Designing an antibody against an acyl carrier protein

The target is an acyl carrier protein from Nocardiopsaceae: MAEPLKMEEMVEIISTCAGVDTDPVTAATHTFEELGVDSLAVMGMVTEIEHRTGRRLAEGADSSPGPTDLLDLVNGTITKEA

The starting antibody Fv, numbered sequentially along each chain, is: VH: EVQLQQSGPELVQPGASVKISCKTSGYISTVEVIHWVKQSHGKSLEWIGGIITSSSVTSYKQSFKDKATLTVDKSSSTAYMELNSLTSEDSAVYYCATSRWDYWGQGTLVTVSA VL: DILLTQSPAILSVSPGERVSFSCRASQSVGKLLHWFQQRINGSPRLLIEYTSRRASGIPSRFSGSGSGTDFTLTINSVESEDIADYYCQQKYKLPFTFGSGTKLEIK

The two are predicted to dock like this:
């Protein structure tokens, strides 16, 4: 699957897997703990992402502190230098 | 180390517009948010809004929706805030900050003079 | 909008004293409260996130506590470099809001 996972898609996955409704800017600003997403829900989210992308995520993906960290892991290391 | 460099101070007339830049350097997530914050003299900090740098998705405080426009130029790693229809109440220092509030620009003073 | 009220407006203490800053929210924000330091002519600097977690590089003399509506930032032994304004911020609900600030002065 060639396209990077976007924060809008992450928000949908958070809603589906964790029952937490949020928005892309809030999700990108918060940890899972701050959003009220527990570790079990994050494990389910990792499974869903693996299904959507066809990729096996690295060990420890379910320990990502927040949505941004999980997305960076899913999409690989993507950095922008000025 | 992440650094945010803002454009220099602006002295402008009422009714004009100004566009402030915030250039990031160092490591940054592709889904990073750039927040914009206003600080009027003698007053506290006020969140204006935020923009996701990869998608240009924005969120604004309602009172700033008609005042501020947030954009990003991904190729230059630069976020922008344009303030329109300036009045003396817009005179303030404006900051940009990263998603988790751990890195801030140096601030941009905007002075609206009669 | 969630109003954050900081008291007092000014704290004046001697070096080495313990000082506490109060932040009260108009409704519960859980533990989603941050503290910032702003020195004269400086940008805000994150001190404490999530009520009690020190940000990277913040000395251990800074601590935070509270939940819901009442929050406290404490400096165990004030140093001269701590002269600054201190702000709380909630990120529980959009729009994110900041408190009115408390100025710390050294006698």
């Amino acid at each position: 699957m060639a396209e990077p996972l976007k924060m809008e898609e992450m928000v949908e996955i958070i809603s589906t897997c964790a029952g937490v409704d949020t928005d892309p800017v809030t999700a990108a600003t918060h940890t899972f703990e701050e959003l009220g997403v527990d570790s079990l829900a994050v494990m389910g989210m990792v499974t869903e992402i693996e299904h959507r992308t066809g990729r096996r995520l690295a060990e420890g993906a379910d320990s990502s502190p927040g949505p941004t960290d999980l997305l960076d892991l899913v999409n690989g290391t993507i950095t922008k230098e000025a | 180390e992440v650094q945010l460099q803002q454009s220099g101070p602006e002295l402008v007339q009422p009714g004009a517009s100004v566009k402030i830049s915030c250039k990031t350097s160092g490591y940054i997530s592709t889904v990073e948010v750039i927040h914009w914050v206003k600080q009027s003299h003698g007053k506290s900090l006020e969140w204006i809004g935020g923009i996701i740098t990869s998608s240009s998705v924005t969120s604004y405080k309602q009172s700033f929706k008609d005042k501020a426009t947030l954009t990003v130029d991904k190729s230059s790693s630069t976020a922008y805030m344009e303030l329109n229809s300036l009045t003396s109440e817009d005179s303030a220092v404006y900051y940009c900050a990263t998603s988790r509030w751990d890195y801030w620009g140096q601030g941009t003073l905007v002075t609206v003079s009669a | 909008d969630i109003l954050l009220t900081q008291s007092p407006a000014i704290l004046s203490v001697s070096p080495g004293e313990r000082v506490s800053f109060s932040c009260r929210a108009s409704q519960s924000v859980g533990k989603l409260l941050h503290w910032f330091q702003q020195r004269i002519n400086g940008s805000p600097r994150l001190l404490i996130e999530y009520t009690s977690r020190r940000a990277s590089g913040i000395p251990s003399r800074f601590s935070g506590s509270g939940s819901g509506t009442d929050f406290t930032l404490t400096i165990n032994s004030v140093e001269s470099e701590d002269i600054a304004d201190y702000y709380c911020q909630q990120k529980y609900k959009l729009p994110f809001t900041f408190g009115s600030g408390t100025k710390l002065e050294i006698k």

Every structure and binding outcome here comes from computational prediction, and none has been measured.

Q: Which direction does predicted binding move with leucine in place of heavy Val33?

A: Nowhere; it stays about flat. Leucine rests against target Val25 and Ala28 just as valine does, so its extra carbon finds no new partner. Nearby, heavy His35 loses its hydrogen bond to target Thr29. The starting design remains the baseline, the best design so far and the one the next variant is built on.

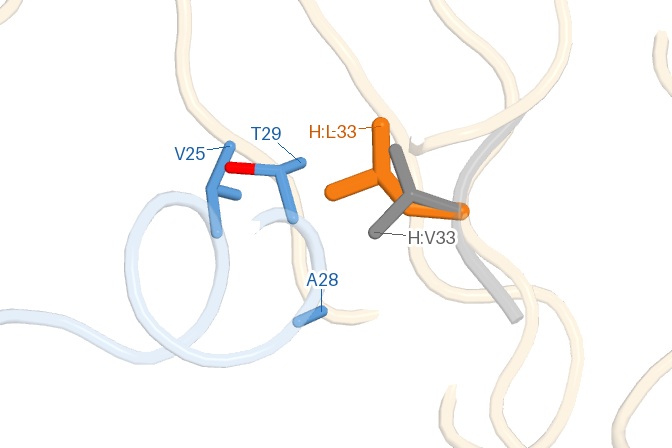
Leucine (orange) in place of heavy Val33 (gray), with target Val25, Ala28 and Thr29 in blue. Each close-up shows one of several predicted models, with close polar atoms joined by dashes; a bond that most other predictions lack is treated as absent in the text.

Q: Relative to the baseline, is the variant with serine in place of heavy Thr58 predicted to be a tighter or a looser binder?

A: Neither; modelled affinity roughly matches the baseline. Both side chains only graze target Val25, so the methyl group that serine lacks probably contributes little. Threonine stays.

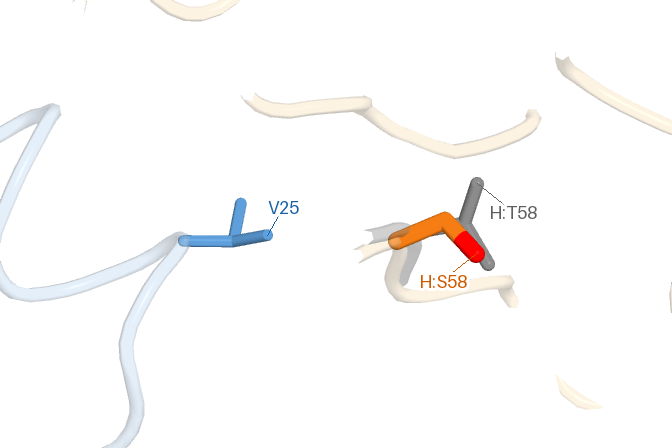
Serine in place of heavy Thr58, with target Val25.

Q: What's the predicted effect on binding of glutamate in place of heavy Ser55?

A: Positive. Serine, in the second heavy-chain loop, just brushes target Glu8. The longer glutamate lies against target Lys6 and Met7 and hydrogen-bonds to the Met7 backbone. Its reach is the likely advantage, and its negative charge should be comfortable beside a lysine. Heavy His35 and light Phe96 lose their contacts with target Thr29, but the variant still becomes the baseline.

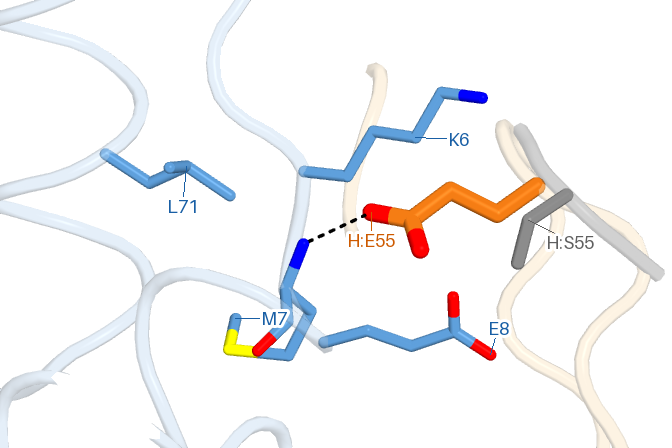
Glutamate in place of heavy Ser55, with target Lys6, Met7, Glu8 and Leu71.

Q: Which way does computed binding move with lysine in place of heavy Ile52 and aspartate in place of light Arg53?

A: Sharply downward. In the baseline, heavy Ile52 nestles among target Met7, Pro24, Val25 and Ala28, while light Arg53 forms a salt bridge with target Glu33. The variant cannot be placed reliably on the target, so its contacts are unknown. Pushing a charge into a hydrophobic patch could hurt, as could setting one acid against another, but their effects cannot be separated. Both substitutions are dropped.

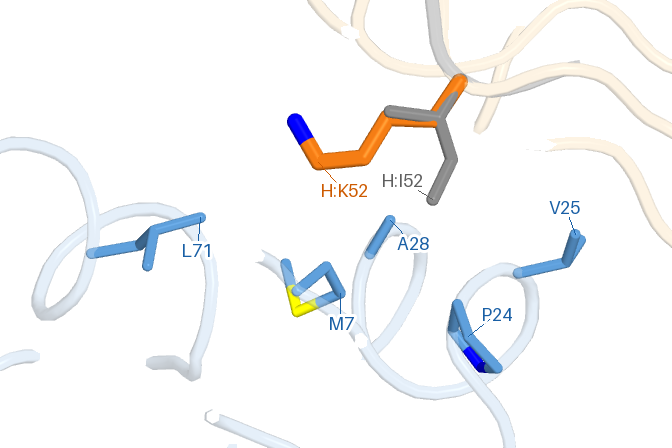
Lysine in place of heavy Ile52, with target Met7, Pro24, Val25 and Ala28.

Q: With tyrosine in place of heavy Val57, is the antibody expected to bind more tightly or more loosely than the baseline?

A: More tightly, by prediction. Valine touches target Glu8 and Pro24, and tyrosine keeps both while extending to target Val25. A broad ring plausibly covers the nonpolar proline and valine better than a short, branched side chain can. Tyrosine joins the baseline.

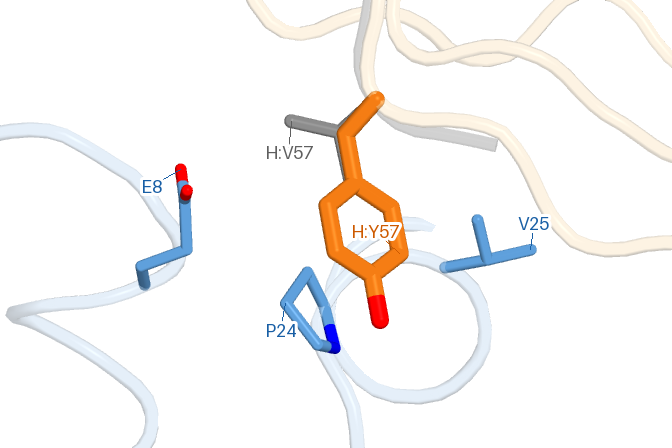
Tyrosine in place of heavy Val57, with target Glu8, Pro24 and Val25.

Q: What's the effect of asparagine in place of heavy Val31 on modelled binding?

A: Positive. Valine, in the first heavy-chain loop, leans on target Thr68 and Leu71. Asparagine gives up the threonine, keeps the leucine and adds a hydrogen bond to target Asp72, while neighboring heavy Thr30 comes into contact with target Thr77. The gain may come from the amide, which can donate a hydrogen bond to an acid as valine's side chain cannot. Asparagine is carried forward.

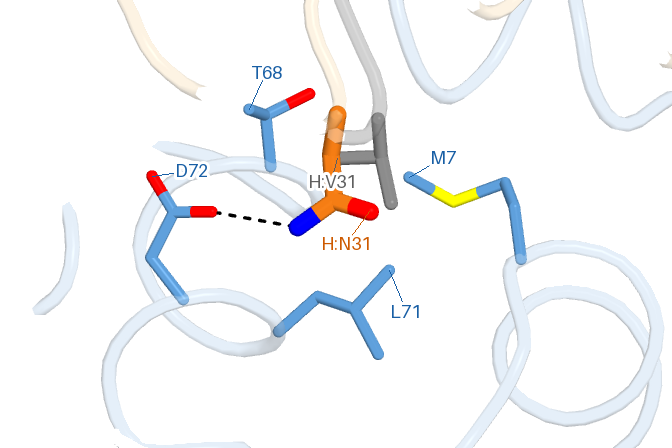
Asparagine in place of heavy Val31, with target Thr68, Leu71 and Asp72.

Q: Which direction does predicted binding take with phenylalanine in place of heavy Tyr27 and methionine in place of heavy Tyr57?

A: Steeply downward. Heavy Tyr27 sits against target Ile78, whereas phenylalanine, lacking the hydroxyl, holds no lasting contact. Methionine keeps target Glu8 and Pro24 but no longer reaches Val25. A salt bridge appears between heavy Arg100 and target Asp69 without rescuing the variant. Either substitution, or both, could be responsible, and the baseline keeps its tyrosines.

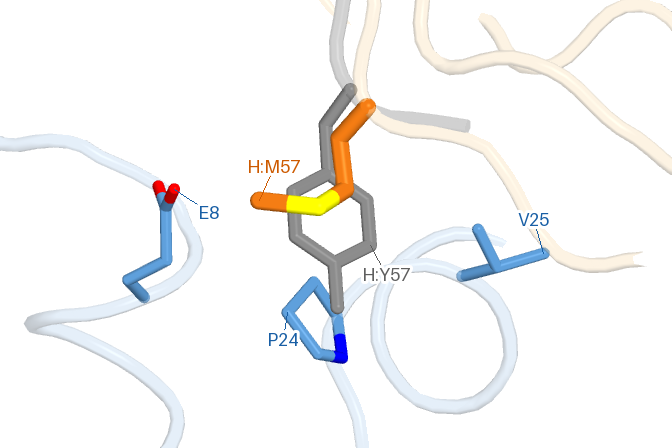
Methionine in place of heavy Tyr57, with target Glu8, Pro24 and Val25.

Q: Does proline in place of heavy Val33 give a tighter or a looser predicted binder than the baseline?

A: Looser. Proline touches target Ala28 as valine does, so the direct contact doesn't explain the drop. Elsewhere, heavy Thr30 leaves target Thr77, heavy Glu32 meets target Thr68, and light Glu49 is no longer close to the like charge of target Glu34. These scattered shifts suggest that proline's rigid backbone disturbs how the loop sits, in a way leucine need not. Valine stays.

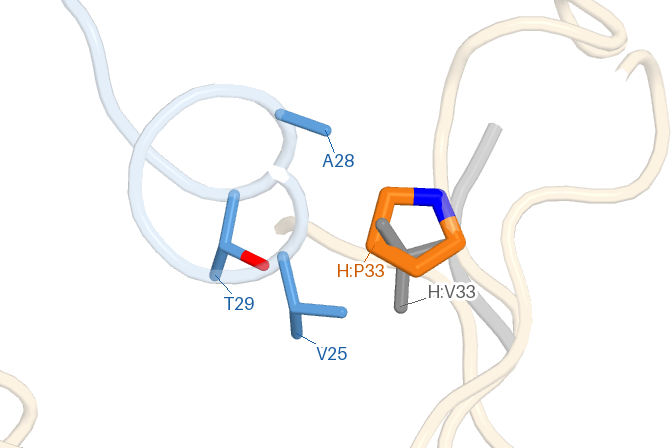
Proline in place of heavy Val33, with target Val25, Ala28 and Thr29.

Q: What's the computed effect on binding of glycine in place of heavy Ser99 together with threonine in place of light Lys91?

A: Positive. Heavy Ser99 skims target Ala28 and Thr29, and glycine skims only Thr29. Light Lys91 has a salt bridge to target Glu34 and a hydrogen bond to the backbone of target Thr29. Threonine gives these up, but keeps the bond from its own backbone to target His30 and also hydrogen-bonds to that histidine through its side chain.

Around them, heavy Trp101 meets target Thr29 and light Arg53 pairs with target Glu34. Contacts fade between heavy Thr30 and target Thr77, heavy Ile52 and target Val25, and light Phe96 and target His30. Smaller residues may let the target settle more comfortably between the chains, though this variant alone cannot credit either substitution. Both enter the baseline.

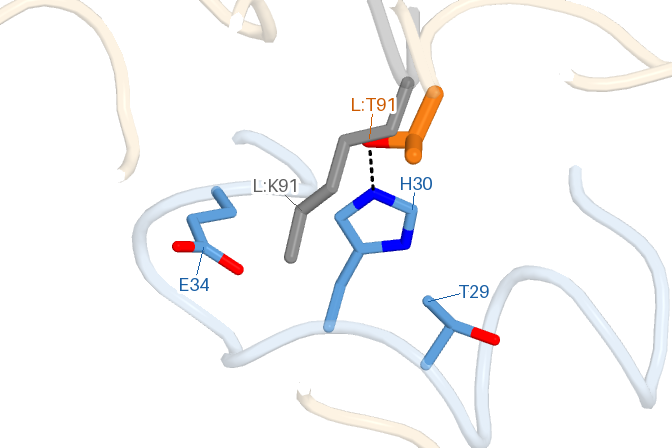
Threonine in place of light Lys91, with target Thr29, His30 and Glu34.

Q: Where does modelled binding go with glutamine in place of light Leu94?

A: Nowhere much; it stays about level. Leucine hardly reaches target Asp23 and Thr26, while glutamine hydrogen-bonds to both, and heavy Ile52 regains target Val25. The added contacts bring no clear benefit, perhaps because these polar groups are just as well served by water. The baseline is unchanged.

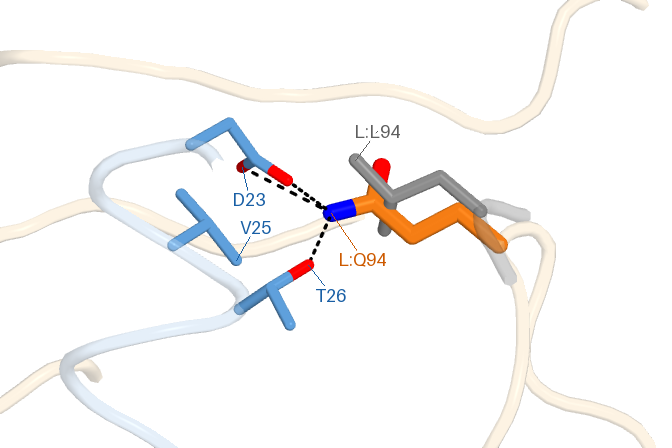
Glutamine in place of light Leu94, with target Asp23, Val25 and Thr26.

Q: Is the variant with lysine in place of heavy Asp102 expected to be a tighter or a looser binder than the baseline?

A: Neither; predicted affinity is about the same. Neither residue is in sustained contact with the target, which probably explains why reversing the charge matters so little. Heavy Val33 picks up target Val25, and heavy Arg100 meets target Thr29 as light Phe96 lets go of it. Aspartate stays.

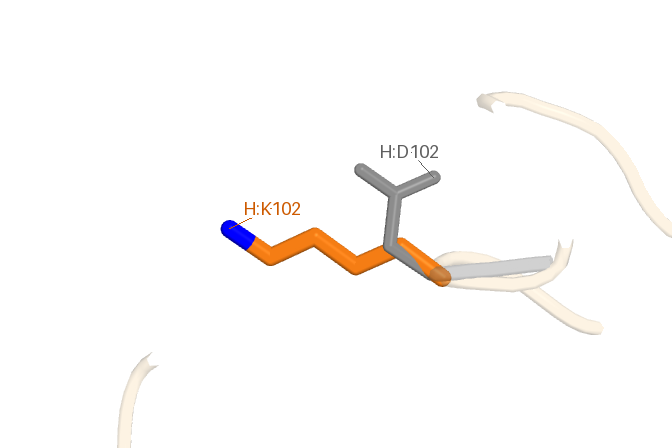
Lysine in place of heavy Asp102, with no target residue near enough to show.

Q: What's the effect on predicted binding of isoleucine in place of heavy Thr30 and proline in place of heavy Ile52?

A: Strongly negative. Heavy Thr30 only brushes target Asp72 and Lys80, and isoleucine brushes just Asp72. The larger structural change is at heavy position 52, where proline loses isoleucine's hold on target Met7, Pro24 and Ala28. Heavy Glu55 also comes away from target Lys6 and Met7, backbone hydrogen bond included. That suggests proline disrupts the second heavy-chain loop, although neither substitution is tested alone. Neither is kept.

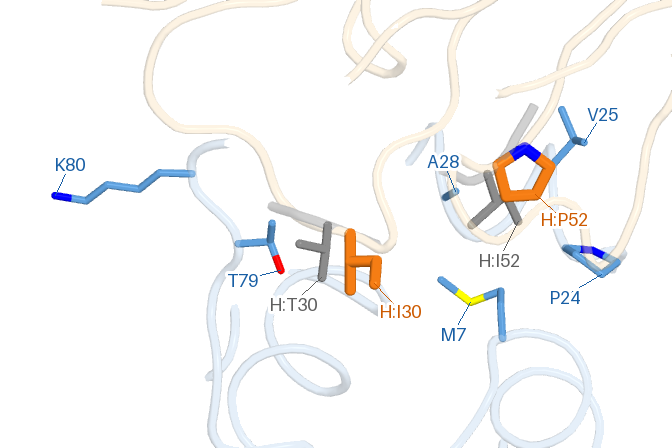
Proline in place of heavy Ile52 and isoleucine in place of heavy Thr30, with target Met7, Pro24, Ala28 and Lys80.

Q: Which direction does computed binding move with glutamine in place of heavy Glu32, glutamate in place of light Ala55, glutamine in place of light Leu94 and tyrosine in place of light Phe96?

A: Upward. Light Phe96 touches target Thr29, whereas tyrosine lies against target Val25 and Thr26 and hydrogen-bonds to both the backbone and side chain of Thr26. Light Gln94 turns leucine's glancing contact into packing and a hydrogen bond with target Asp23. Heavy position 32 loses its faint touch on target Thr68, and light position 55 has no stable contact before or after.

The first heavy-chain loop also shifts. Heavy Thr30 takes over from heavy Ser29 in bonding to target Asp72, heavy Asn31 moves from target Leu71 to Thr68, and heavy Val33 moves from target Ala28 to Thr29. Since light Gln94 makes little difference alone, the tyrosine hydroxyl is a tempting explanation, but no variant isolates it. All four substitutions pass into the baseline.

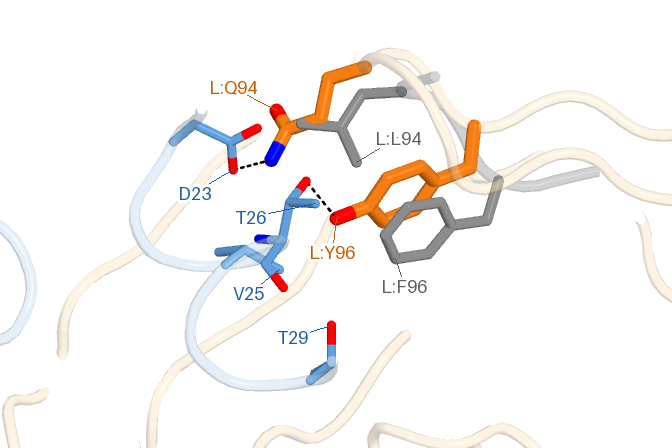
Tyrosine in place of light Phe96 and glutamine in place of light Leu94, with target Asp23, Val25, Thr26 and Thr29.

Q: Relative to the baseline, does phenylalanine in place of light Leu32 make predicted binding tighter or looser?

A: Much looser. Leucine fits against target His30 and Glu34, while phenylalanine makes only glancing contact with these and with target Thr26 and Leu35. Across the interface, heavy Asn31 loses its hydrogen bond to target Asp72. The larger, flatter side chain seems to fit poorly and may nudge the target out of position. Leucine stays.

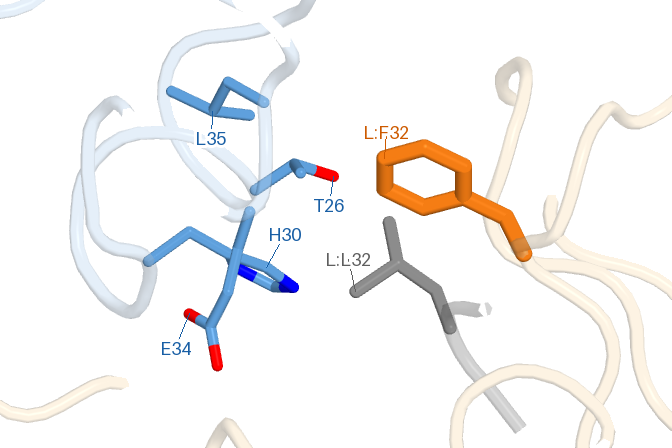
Phenylalanine in place of light Leu32, with target Thr26, His30, Glu34 and Leu35.

Q: What's the modelled effect on binding of serine in place of heavy Gly99?

A: Strongly negative. Glycine lightly touches target Thr29, and serine adds only a slight contact with target Ala28. Yet the first heavy-chain loop slips back: heavy Ser29 replaces Thr30 at target Asp72, heavy Asn31 returns to target Leu71, and heavy Val33 returns to target Ala28. This reversal isolates position 99 and shows that glycine matters in this baseline, probably because even a small side chain alters how the target sits. Glycine is retained.

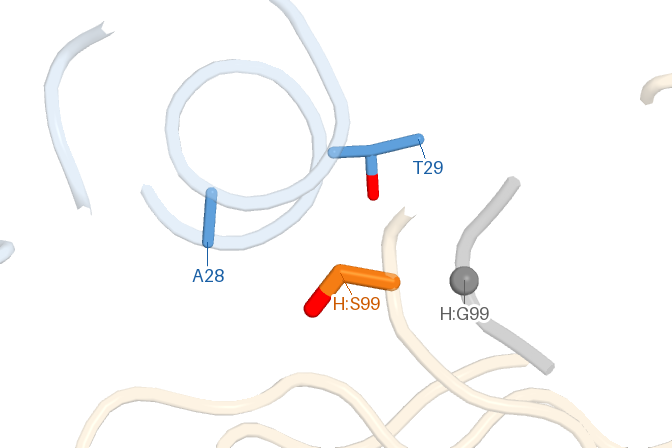
Serine in place of heavy Gly99, with target Ala28 and Thr29.

The best design overall carries heavy Asn31, Gln32, Glu55, Tyr57 and Gly99 with light Glu55, Thr91, Gln94 and Tyr96. It is predicted to bind far better than the starting antibody, and its interface is modelled with confidence.

Its sequence is: VH: EVQLQQSGPELVQPGASVKISCKTSGYISTNQVIHWVKQSHGKSLEWIGGIITSESYTSYKQSFKDKATLTVDKSSSTAYMELNSLTSEDSAVYYCATGRWDYWGQGTLVTVSA VL: DILLTQSPAILSVSPGERVSFSCRASQSVGKLLHWFQQRINGSPRLLIEYTSRRESGIPSRFSGSGSGTDFTLTINSVESEDIADYYCQQTYKQPYTFGSGTKLEIK

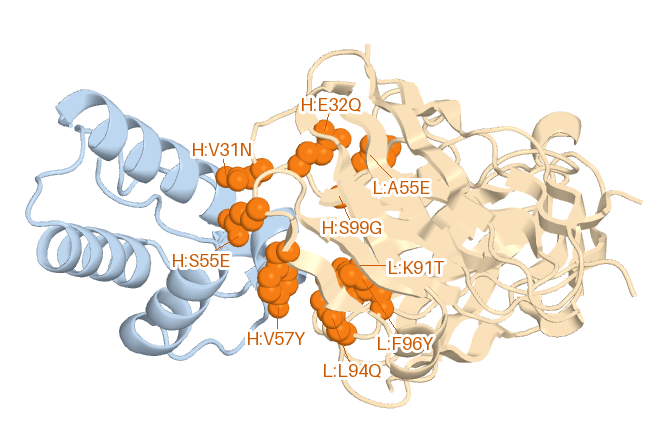
The whole final complex, with the target pale blue, the antibody pale orange and side chains that differ from the start as orange spheres.

In the heavy chain, the predictions favor hydrophobic Ile52 and aromatic Tyr57 over the patch formed by target Met7, Pro24, Val25 and Ala28. On either side they favor polar groups that can reach a partner: heavy Glu55 at the backbone of target Met7, and heavy Asn31 at target Asp72. Near target Thr29 they favor leaving room, with glycine at heavy position 99.

In the light chain, they favor aliphatic Leu32 against target His30 and Glu34. The best design also offers positively charged light Arg53 to target Glu34, and hydrogen bonds from light Thr91, Gln94 and Tyr96 to target His30, Asp23 and Thr26 respectively, though support for these comes only from combined substitutions.

The predictions argue against proline at heavy 33, serine at heavy 99 and a bulky ring at light 32. Less certainly, because these substitutions come in pairs, they discourage lysine or proline at heavy 52, an acid at light 53, and giving up the tyrosines at heavy 27 and 57.